The surface this antibody covers is a patch of β-strands and loops toward the C-terminal end of a GIN domain-containing protein from Sphingobacterium. The binder is an Fv, with a heavy chain (HC) and a light chain (LC). Every structure and binding outcome here is a computer prediction, and none has been measured in the lab.

Target sequence: MKRILTIAFISFLYVAQAQERETRKITAPDGISSATSLRVDYIHSNRNEVIVEADNPEHLSLIETTVKNGTLYVQYKRNSSIRNARNNRVTVYSSKIPTRFSASSSSSIYTDETIKANKISVDVSSSAKISLKKLIADDQPFNELF

Starting antibody: VH: QVQLVQSGAEVKKPGSSVKVSCKASGGSFRINVISWVRQAPGQGLEWMGWILLLFDMKNYAQKFQGRVIITADESSNTAYMELNSLKSEDTAVYYCAKTNSSRIIFDPDGFDFSLDIWGQGTMVTVSS VL: DIVLTQTPLSLPVSLGDQASISCRSSQSLLNSNGKNYLHWYLQKPGQSPKLLIYKTSNRYSGVPDRFSGSGSGTDFTLKISRVEAEDLGVYFCSQLDRRGRMTFGAGTKLELK

Predicted structure:
């Protein structure tokens, strides 16, 4: 009597690898705007693209990543109902270092990249978070100007 | 509305230290500046220092450099001011105060802020 | 350090009077963007200070329009068009210098005659 166990094992492996991922090309933004509980990570790169990761295909299709007037918007589509999101996130690869950051509706933006600019704008509404670690203005670390 | 609630009054001996806490209710903690200002009895306001967590920035008044330590814990929305080597002239009401904005702009030619929200004050008495 | 000199230090008034408080800076507070970074606070008896006017002339939320601020460079004025009992207390001007260091004026006590 041959084992049915082998078929079940293969089926289990395919289910365990069902994390959805999509690469989308973008115009290099000079600002990033996040909303609707999404996590955004910025990485400096010669590529201009976003990698969207989602729990399932439905969540993936609901995540918008659009550049308008130099700002990349990362949010769920309007009138979406998202349930049990666990690992929905967007990684932004861009050759242009952003100088404008906006986060709202419990979303977050993180980067460890050095931001070098004369002027930085950061907007945060309640429950959202923006984490910027390194700022350089006029070739000096900004926290050393004080 | 955002509020700042400080720890209670303290009586200290000369040579000891005090650590005053300041808890912010709601609002964006990382992008707002938290300052410490004291007022000796019958006197004016004296700035001690400020902290801004967004870029790990701190600034201390020269008078207090080496004696004051200002810290903040984002997970509890609480800032702290520790003043060491206390003297009788350190008897004062200690205020925390912070900016109350959803936006901060860093411009080397124009960085400025006002103290929008004030805590209730903490009386620290140093008895000789 | 930038020194802020307030005059007068004490201003006795009757209710309904106009009041005028001066703050003079040892250095110009005029920024390259055309703004003057001078702020006003009111501390009522037994209370914490409260923001009244920011950036010379902007009333903070909830501040009545009888309060107005003006000035530029080194000379700044706070005016109260008609003093009410709730306006009594000590008024402080403040500034933040380009090194991020804050100073206050010595205060002006607005009190009844």
């Amino acid at each position: 009597m041959k084992r049915i166990l082998t078929i079940a094992f293969i089926s289990f492996l395919y289910v365990a690898q069902a994390q959805e991922r999509e690469t989308r090309k973008i115009t290099a933004p000079d600002g990033i705007s996040s909303a609707t509980s999404l996590r955004v990570d910025y990485i400096h790169s010669n590529r201009n693209e976003v990698i969207v990761e989602a729990d399932n295909p439905e969540h993936l299709s609901l995540i918008e990543t659009t550049v308008k007037n130099g700002t990349l918007y990362v949010q769920y589509k309007r009138n979406s109902s998202i349930r049990n999101a666990r690992n929905n996130r967007v990684t932004v690869y861009s050759s242009k270092i952003p100088t404008r950051f906006s986060a709202s509706s419990s979303s977050s933006i993180y980067t460890d990249e050095t931001i070098k600019a004369n002027k930085i704008s950061v907007d945060v509404s309640s429950s959202a978070k923006i984490s910027l670690k390194k700022l350089i203005a006029d070739d000096q670390p900004f926290n050393e100007l004080f | 509305q955002v509020q700042l609630v400080q720890s209670g009054a303290e009586v200290k001996k000369p040579g000891s230290s005090v650590k005053v806490s300041c808890k912010a209710s709601g609002g964006s903690f990382r992008i707002n500046v938290i300052s410490w200002v004291r007022q000796a009895p019958g006197q004016g306001l004296e700035w001690m220092g400020w902290i801004l967590l967004l870029f790990d920035m701190k600034n201390y008044a020269q008078k207090f450099q080496g004696r004051v330590i200002i810290t903040a814990d984002e997970s509890s929305n609480t800032a702290y001011m520790e003043l060491n080597s206390l003297k009788s002239e350190d008897t004062a009401v200690y205020y925390c105060a912070k900016t109350n904005s959803s936006r901060i702009i860093f411009d080397p030619d124009g960085f400025d802020f006002s103290l929008d929200i004030w805590g209730q004050g903490t009386m620290v008495t140093v008895s000789s | 350090d930038i020194v802020l000199t307030q005059t007068p230090l004490s201003l006795p008034v009757s209710l309904g009077d106009q009041a005028s408080i001066s703050c003079r800076s040892s250095q110009s507070l005029l920024n390259s963007n055309g703004k003057n970074y001078l702020h006003w606070y009111l501390q009522k008896p037994g209370q914490s200070p409260k923001l009244l006017i920011y950036k010379t002339s902007n009333r903070y939320s909830g501040v009545p329009d009888r309060f107005s601020g003006s000035g530029s460079g080194t000379d700044f004025t706070l005016k109260i068009s008609r003093v009410e009992a709730e306006d009594l207390g000590v008024y402080f001007c403040s500034q933040l210098d380009r090194r991020g260091r804050m100073t206050f004026g010595a205060g002006t006590k607005l009190e009844l005659k």

Residues are numbered sequentially along each chain, not by an antibody numbering scheme. Each variant is built on the reference, the best design so far, and compared with it. The first reference is the starting antibody, which has no reliable predicted position on the target.

## Variant 1: CDR-H2 and CDR-H3

HC L54→G, HC I104→S and HC I105→D together reduce predicted binding. Three hydrophobic side chains give way to small or polar ones, which leaves less surface to bury. Neither design docks convincingly, though, so no particular contact can be blamed.

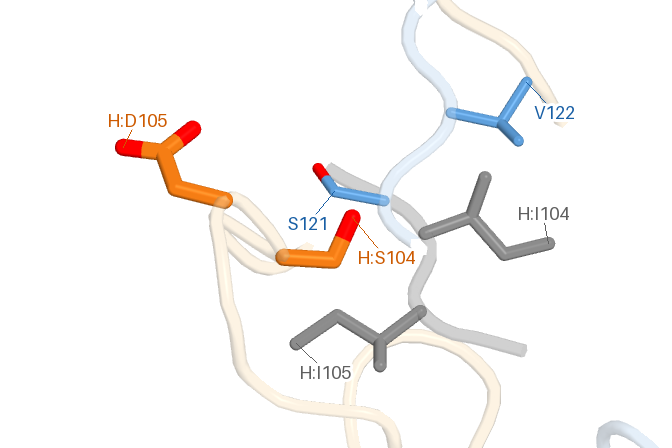
HC I104→S and I105→D near target S121 and V122, with the old binder overlaid on the new pose; old side chains are gray, new ones orange and target residues blue. Each close-up shows one of several predicted models, with close polar atoms joined by dashes; the text counts only contacts that most of the models share.

## Variant 2: HC 103

HC R103→N, in CDR-H3, is predicted to diminish binding. Asparagine can still form hydrogen bonds, but it lacks arginine's reach and positive charge. The pose remains uncertain, so we cannot tell which difference matters.

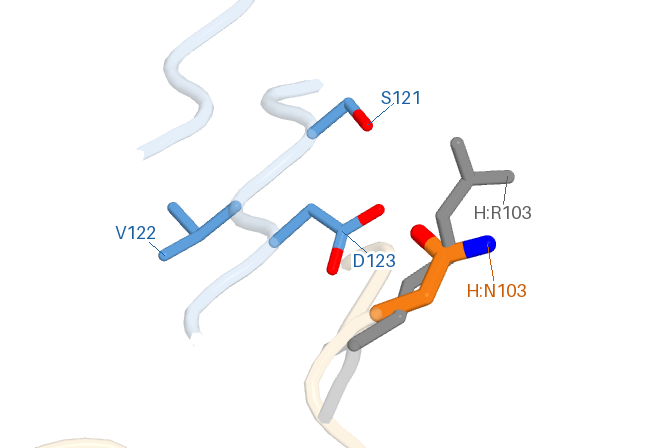
HC R103→N with target S121, V122 and D123.

## Variant 3: HC 57

In CDR-H2, HC M57→E is predicted to be harmful. A flexible, nonpolar side chain becomes an acid, which is costly to bury. That is a possible cause, but there are no dependable contacts to check it against.

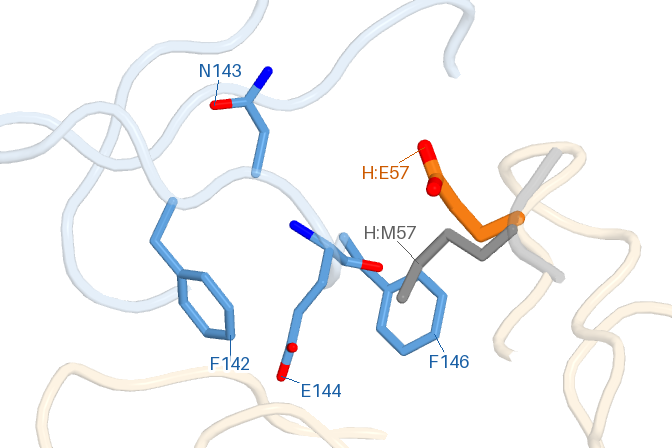
HC M57→E with target F142, N143, E144 and F146.

## Variant 4: CDR-H1 and CDR-L3

With HC R30→K, HC I31→V and LC R99→Y, predicted binding is reduced. The two HC mutations are conservative, while the LC mutation trades a charge for an aromatic ring. The antibody still finds no clear position, and the three effects cannot be separated.

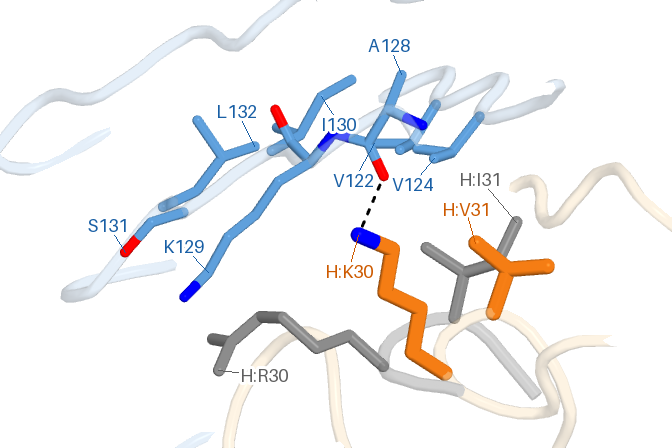
HC R30→K and I31→V with target residues including V124, K129, I130 and L132.

## Variant 5: HC 103 to 105

The combination of HC R103→F, HC I104→V and HC I105→V is predicted to destabilize the complex. This stretch of CDR-H3 loses its charge, and each isoleucine loses a carbon. Valine suits extended strands, yet no well-defined interface emerges.

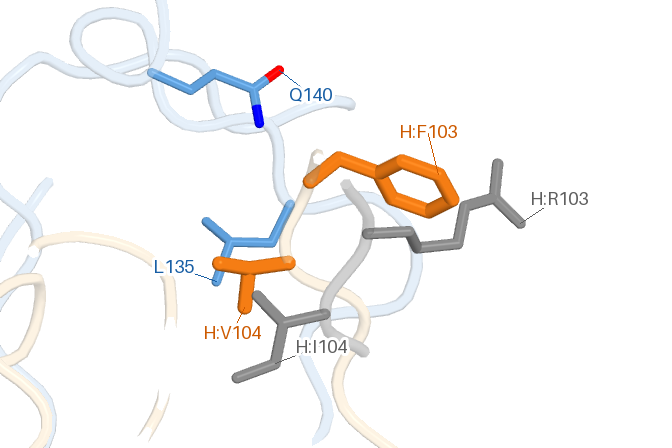
HC R103→F and I104→V with target L135 and Q140, the old binder overlaid on the new pose.

## Variant 6: CDR-H3 and CDR-L3

HC S102→L, HC R103→G and LC G100→Y are predicted to diminish binding. Two positions gain bulk while a third loses its side chain. Moving glycines around also changes where loops can bend, but the placement is too uncertain to explain the result.

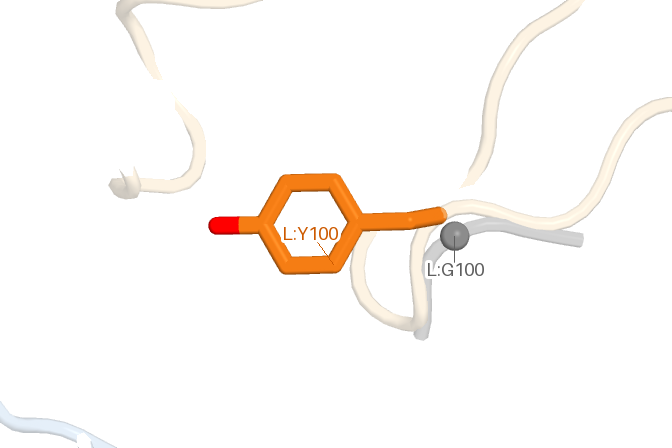
LC G100→Y, with the old binder overlaid on the new pose and no target residue close enough to draw.

## Variant 7: HC 106

HC F106→M leaves predicted binding essentially unchanged. Methionine keeps this CDR-H3 position large and hydrophobic without the ring. A tie between two designs that lack a trustworthy pose is weak evidence, and the reference keeps its phenylalanine.

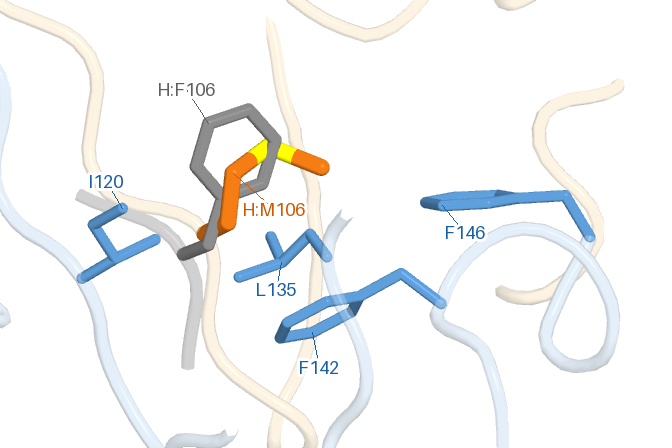
HC F106→M with target I120, L135, F142 and F146.

## Variant 8: HC 103, HC 104 and LC 102

Making HC R103→K, HC I104→V and LC M102→L at once reduces predicted binding. Each mutation in CDR-H3 and CDR-L3 preserves the general chemistry of its position. Even mild swaps can alter a loop's shape, though the unresolved interface offers no explanation here.

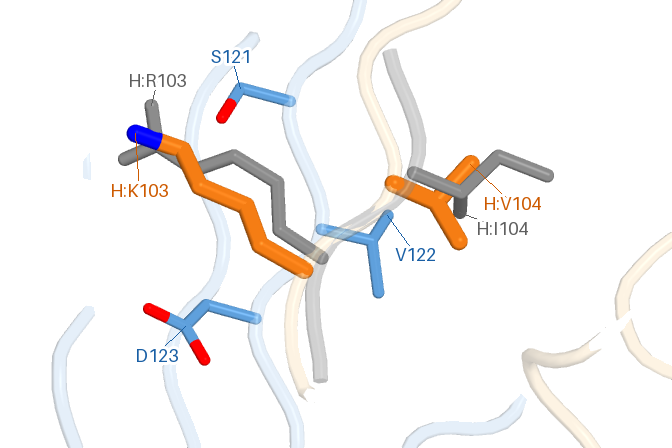
HC R103→K and I104→V with target S121, V122 and D123.

## Variant 9: HC 106 again

HC F106→D is predicted to be harmful. Since methionine is tolerated here and aspartate is not, the position probably prefers a sizable nonpolar group. That inference rests on chemistry alone, because the docking is still unreliable.

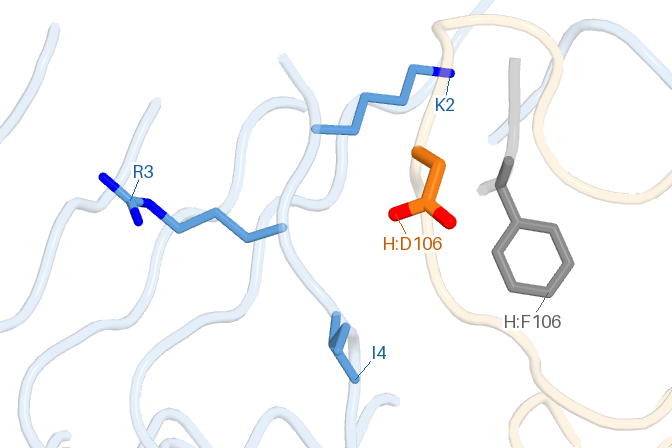
HC F106→D with target K2, R3 and I4, the old binder overlaid on the new pose.

## Variant 10: HC 102, HC 103 and LC 99

Together, HC S102→W, HC R103→W and LC R99→L are predicted to destabilize the complex. Two positive charges disappear, and CDR-H3 gains adjacent bulky rings. The extra hydrophobic area does not settle the antibody onto a site.

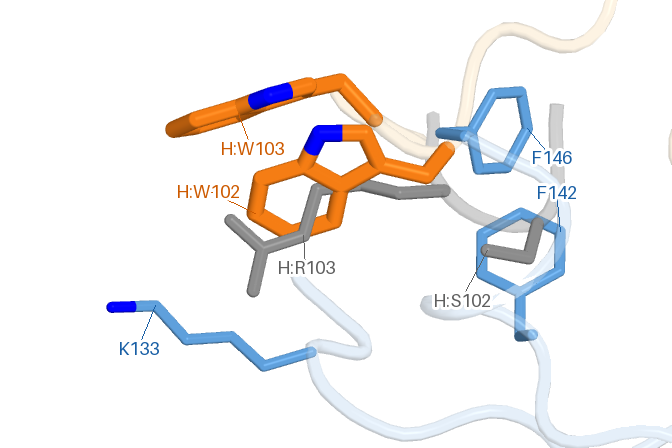
HC S102→W and R103→W with target K133, F142 and F146, the old binder overlaid on the new pose.

## Variant 11: HC 54

Predicted binding is reduced by HC L54→N. Asparagine is close to leucine in size but polar, which suggests that this CDR-H2 position benefits from being hydrophobic. The glycine in variant 1 fits that reading, although neither variant has a credible pose.

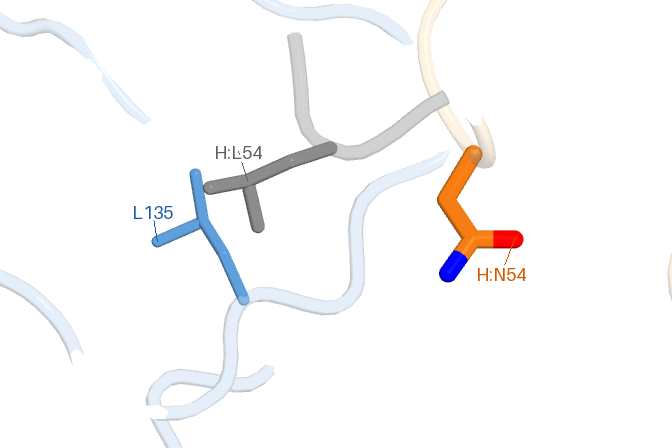
HC L54→N with target L135, the old binder overlaid on the new pose.

## Variant 12: HC 28

HC S28→H, in CDR-H1, is predicted to boost binding greatly. For the first time, the antibody takes up a well-defined position. The histidine hydrogen-bonds to the backbone of target V124 and rests against V124 and S125, where a strand runs into a loop.

Histidine reaches farther than serine and offers both polar atoms and a flat face, which may help fix the antibody in place. This variant becomes the reference.

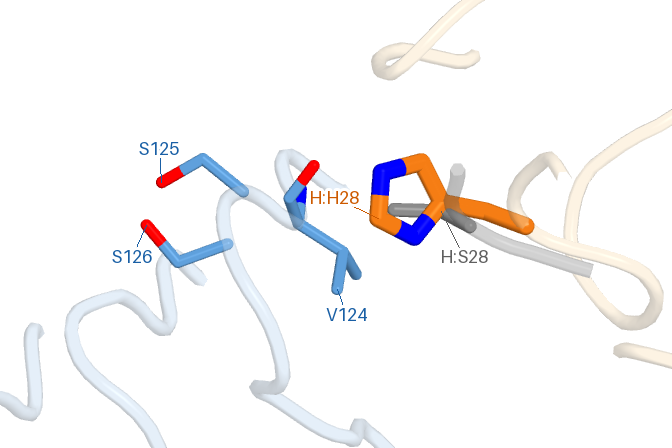
HC S28→H with target V124, S125 and S126.

## Variant 13: HC 30, HC 55 and LC 99

HC R30→G, HC F55→Q and LC R99→E sharply reduce predicted binding. The defined pose is lost. In the reference, HC R30 lies against target K129 and S131 and hydrogen-bonds to the backbone of I130 and L132. HC F55, in CDR-H2, sits on target I120, L132 and L135, while LC R99 only grazes target E144.

Glycine has no side chain to replace the arginine's, glutamine is a poor match for a hydrophobic patch, and the new glutamate may face a like charge. Any of these could contribute, and the reference keeps all three original residues.

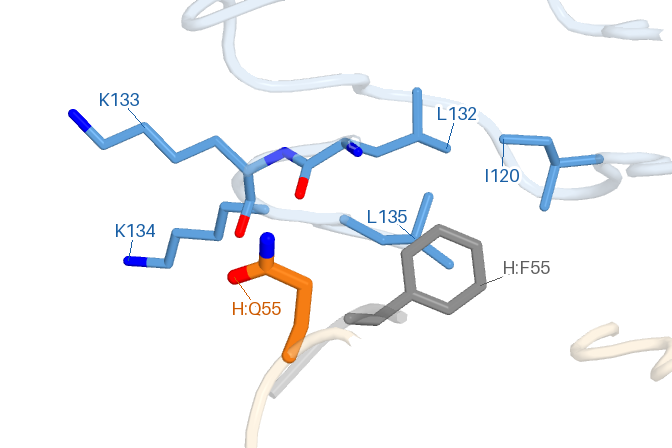
HC F55→Q with target residues including I120, L132 and L135, the variant overlaid on the reference pose.

## Variant 14: HC 108

With HC P108→V in CDR-H3, predicted binding is greatly improved. The proline simply rests against target N118. Valine keeps that contact, reaches target A137 and adds a hydrogen bond between its backbone and that of N118. Proline has no backbone NH and restricts the chain's shape, so replacing it plausibly lets the loop pair more fully with the target.

The interface shifts elsewhere too. HC F55 picks up target F142, HC D56 hydrogen-bonds to target N143, and HC F106 meets target L145. Meanwhile, HC L54 and F55 leave target L132, and HC I104 stops packing against target V122. The valine is carried forward.

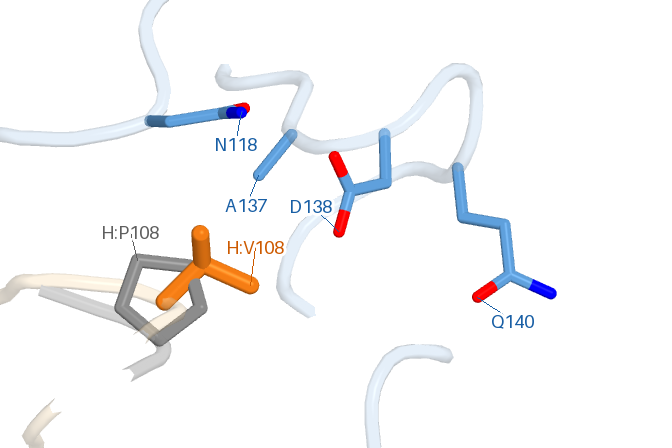
HC P108→V with target N118, A137, D138 and Q140.

## Variant 15: HC 54, 103 and 109

HC L54→I, HC R103→K and HC D109→E are together predicted to be helpful. Isoleucine keeps leucine's hydrophobic contact with target V122, and HC F55 now touches V122 as well. Lysine still lies against target D123, but the arginine's salt bridge to D123 and hydrogen bond to target S121 are gone. HC 109 has no lasting target contact with either acid, and HC F111 loses touch with target F146.

Better packing around target V122 may contribute, but the contacts do not clearly explain the gain. HC R103→K is also part of variant 8, which fares worse, so the lysine cannot be credited alone. All three mutations enter the reference.

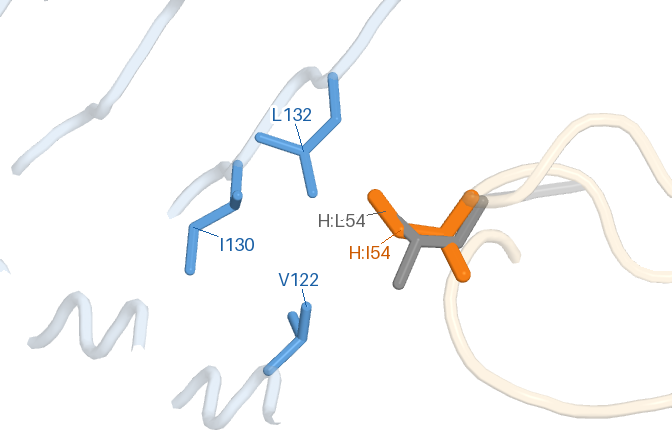
HC L54→I with target V122, I130 and L132.

## Variant 16: HC 30, HC 105 and LC 100

HC R30→Y, HC I105→V and LC G100→A are predicted to stabilize the complex. By now HC R30 only brushes target I130, S131 and L132, and tyrosine is similarly peripheral beside K129 and I130. Valine preserves isoleucine's packing against target K119 and S121. In CDR-L3, alanine's methyl group turns a glancing contact with target F146 into real packing.

That methyl is a plausible source of the gain, though no variant tests it alone. HC H28 also loses its hydrogen bond to target V124 and its contact with S125, so those interactions appear dispensable at this stage. The three mutations are kept.

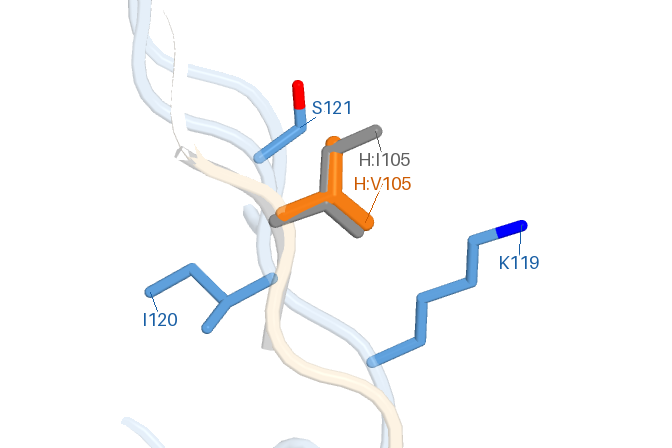
HC I105→V with target K119, I120 and S121.

## What the target wants

Variant 16 is the best design overall, with a confidently modelled interface and far better predicted binding than the start. It carries HC S28→H, R30→Y, L54→I, R103→K, I105→V, P108→V and D109→E, plus LC G100→A.

Final antibody: VH: QVQLVQSGAEVKKPGSSVKVSCKASGGHFYINVISWVRQAPGQGLEWMGWILLIFDMKNYAQKFQGRVIITADESSNTAYMELNSLKSEDTAVYYCAKTNSSKIVFDVEGFDFSLDIWGQGTMVTVSS VL: DIVLTQTPLSLPVSLGDQASISCRSSQSLLNSNGKNYLHWYLQKPGQSPKLLIYKTSNRYSGVPDRFSGSGSGTDFTLKISRVEAEDLGVYFCSQLDRRARMTFGAGTKLELK

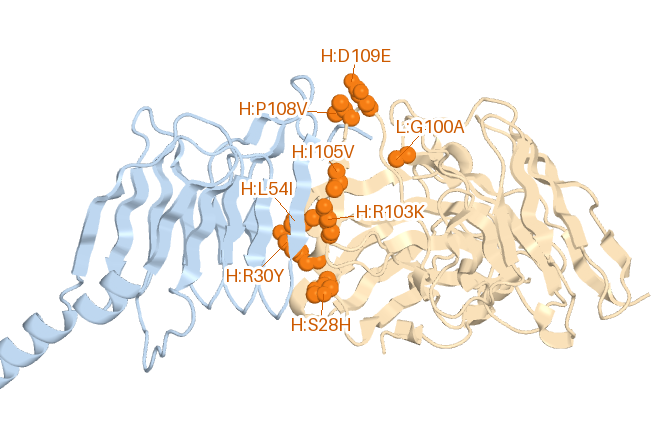
The final complex, with the target in pale blue, the binder in pale orange and side chains that differ from the start as orange spheres.

The predictions favor a CDR-H3 that runs alongside the target like an extra β-strand. HC S102, I104, F106 and V108 form backbone hydrogen bonds with target V124, V122, I120 and N118, respectively. Between them, HC K103 lies against target D123, and HC V105 and D107 meet target K119. Position 108 does better with valine than proline, apparently because its backbone is free to pair.

They also favor nonpolar side chains over the target's hydrophobic residues. HC I31 covers target V124, HC I54 covers V122, and HC F55 spans I120, V122, L135 and F142. HC F106 and M57 both contact target F142 and F146, and HC W50, HC N59 and LC A100 also surround F146.

Polar partners complete the modelled interface: HC D56 hydrogen-bonds to target N143, and framework residue HC E74 forms a salt bridge with target K129, though neither is tested by mutation. Histidine at HC 28 helps establish the pose, even though its early contacts fade.

The predictions argue against proline at HC 108, acids at HC 57 and 106, and a polar residue at HC 54 or, less certainly, HC 55. Most of those warnings come from designs without a reliable pose, but they agree with the final interface, which favors an unbroken run of backbone pairing beside well-covered hydrophobic residues.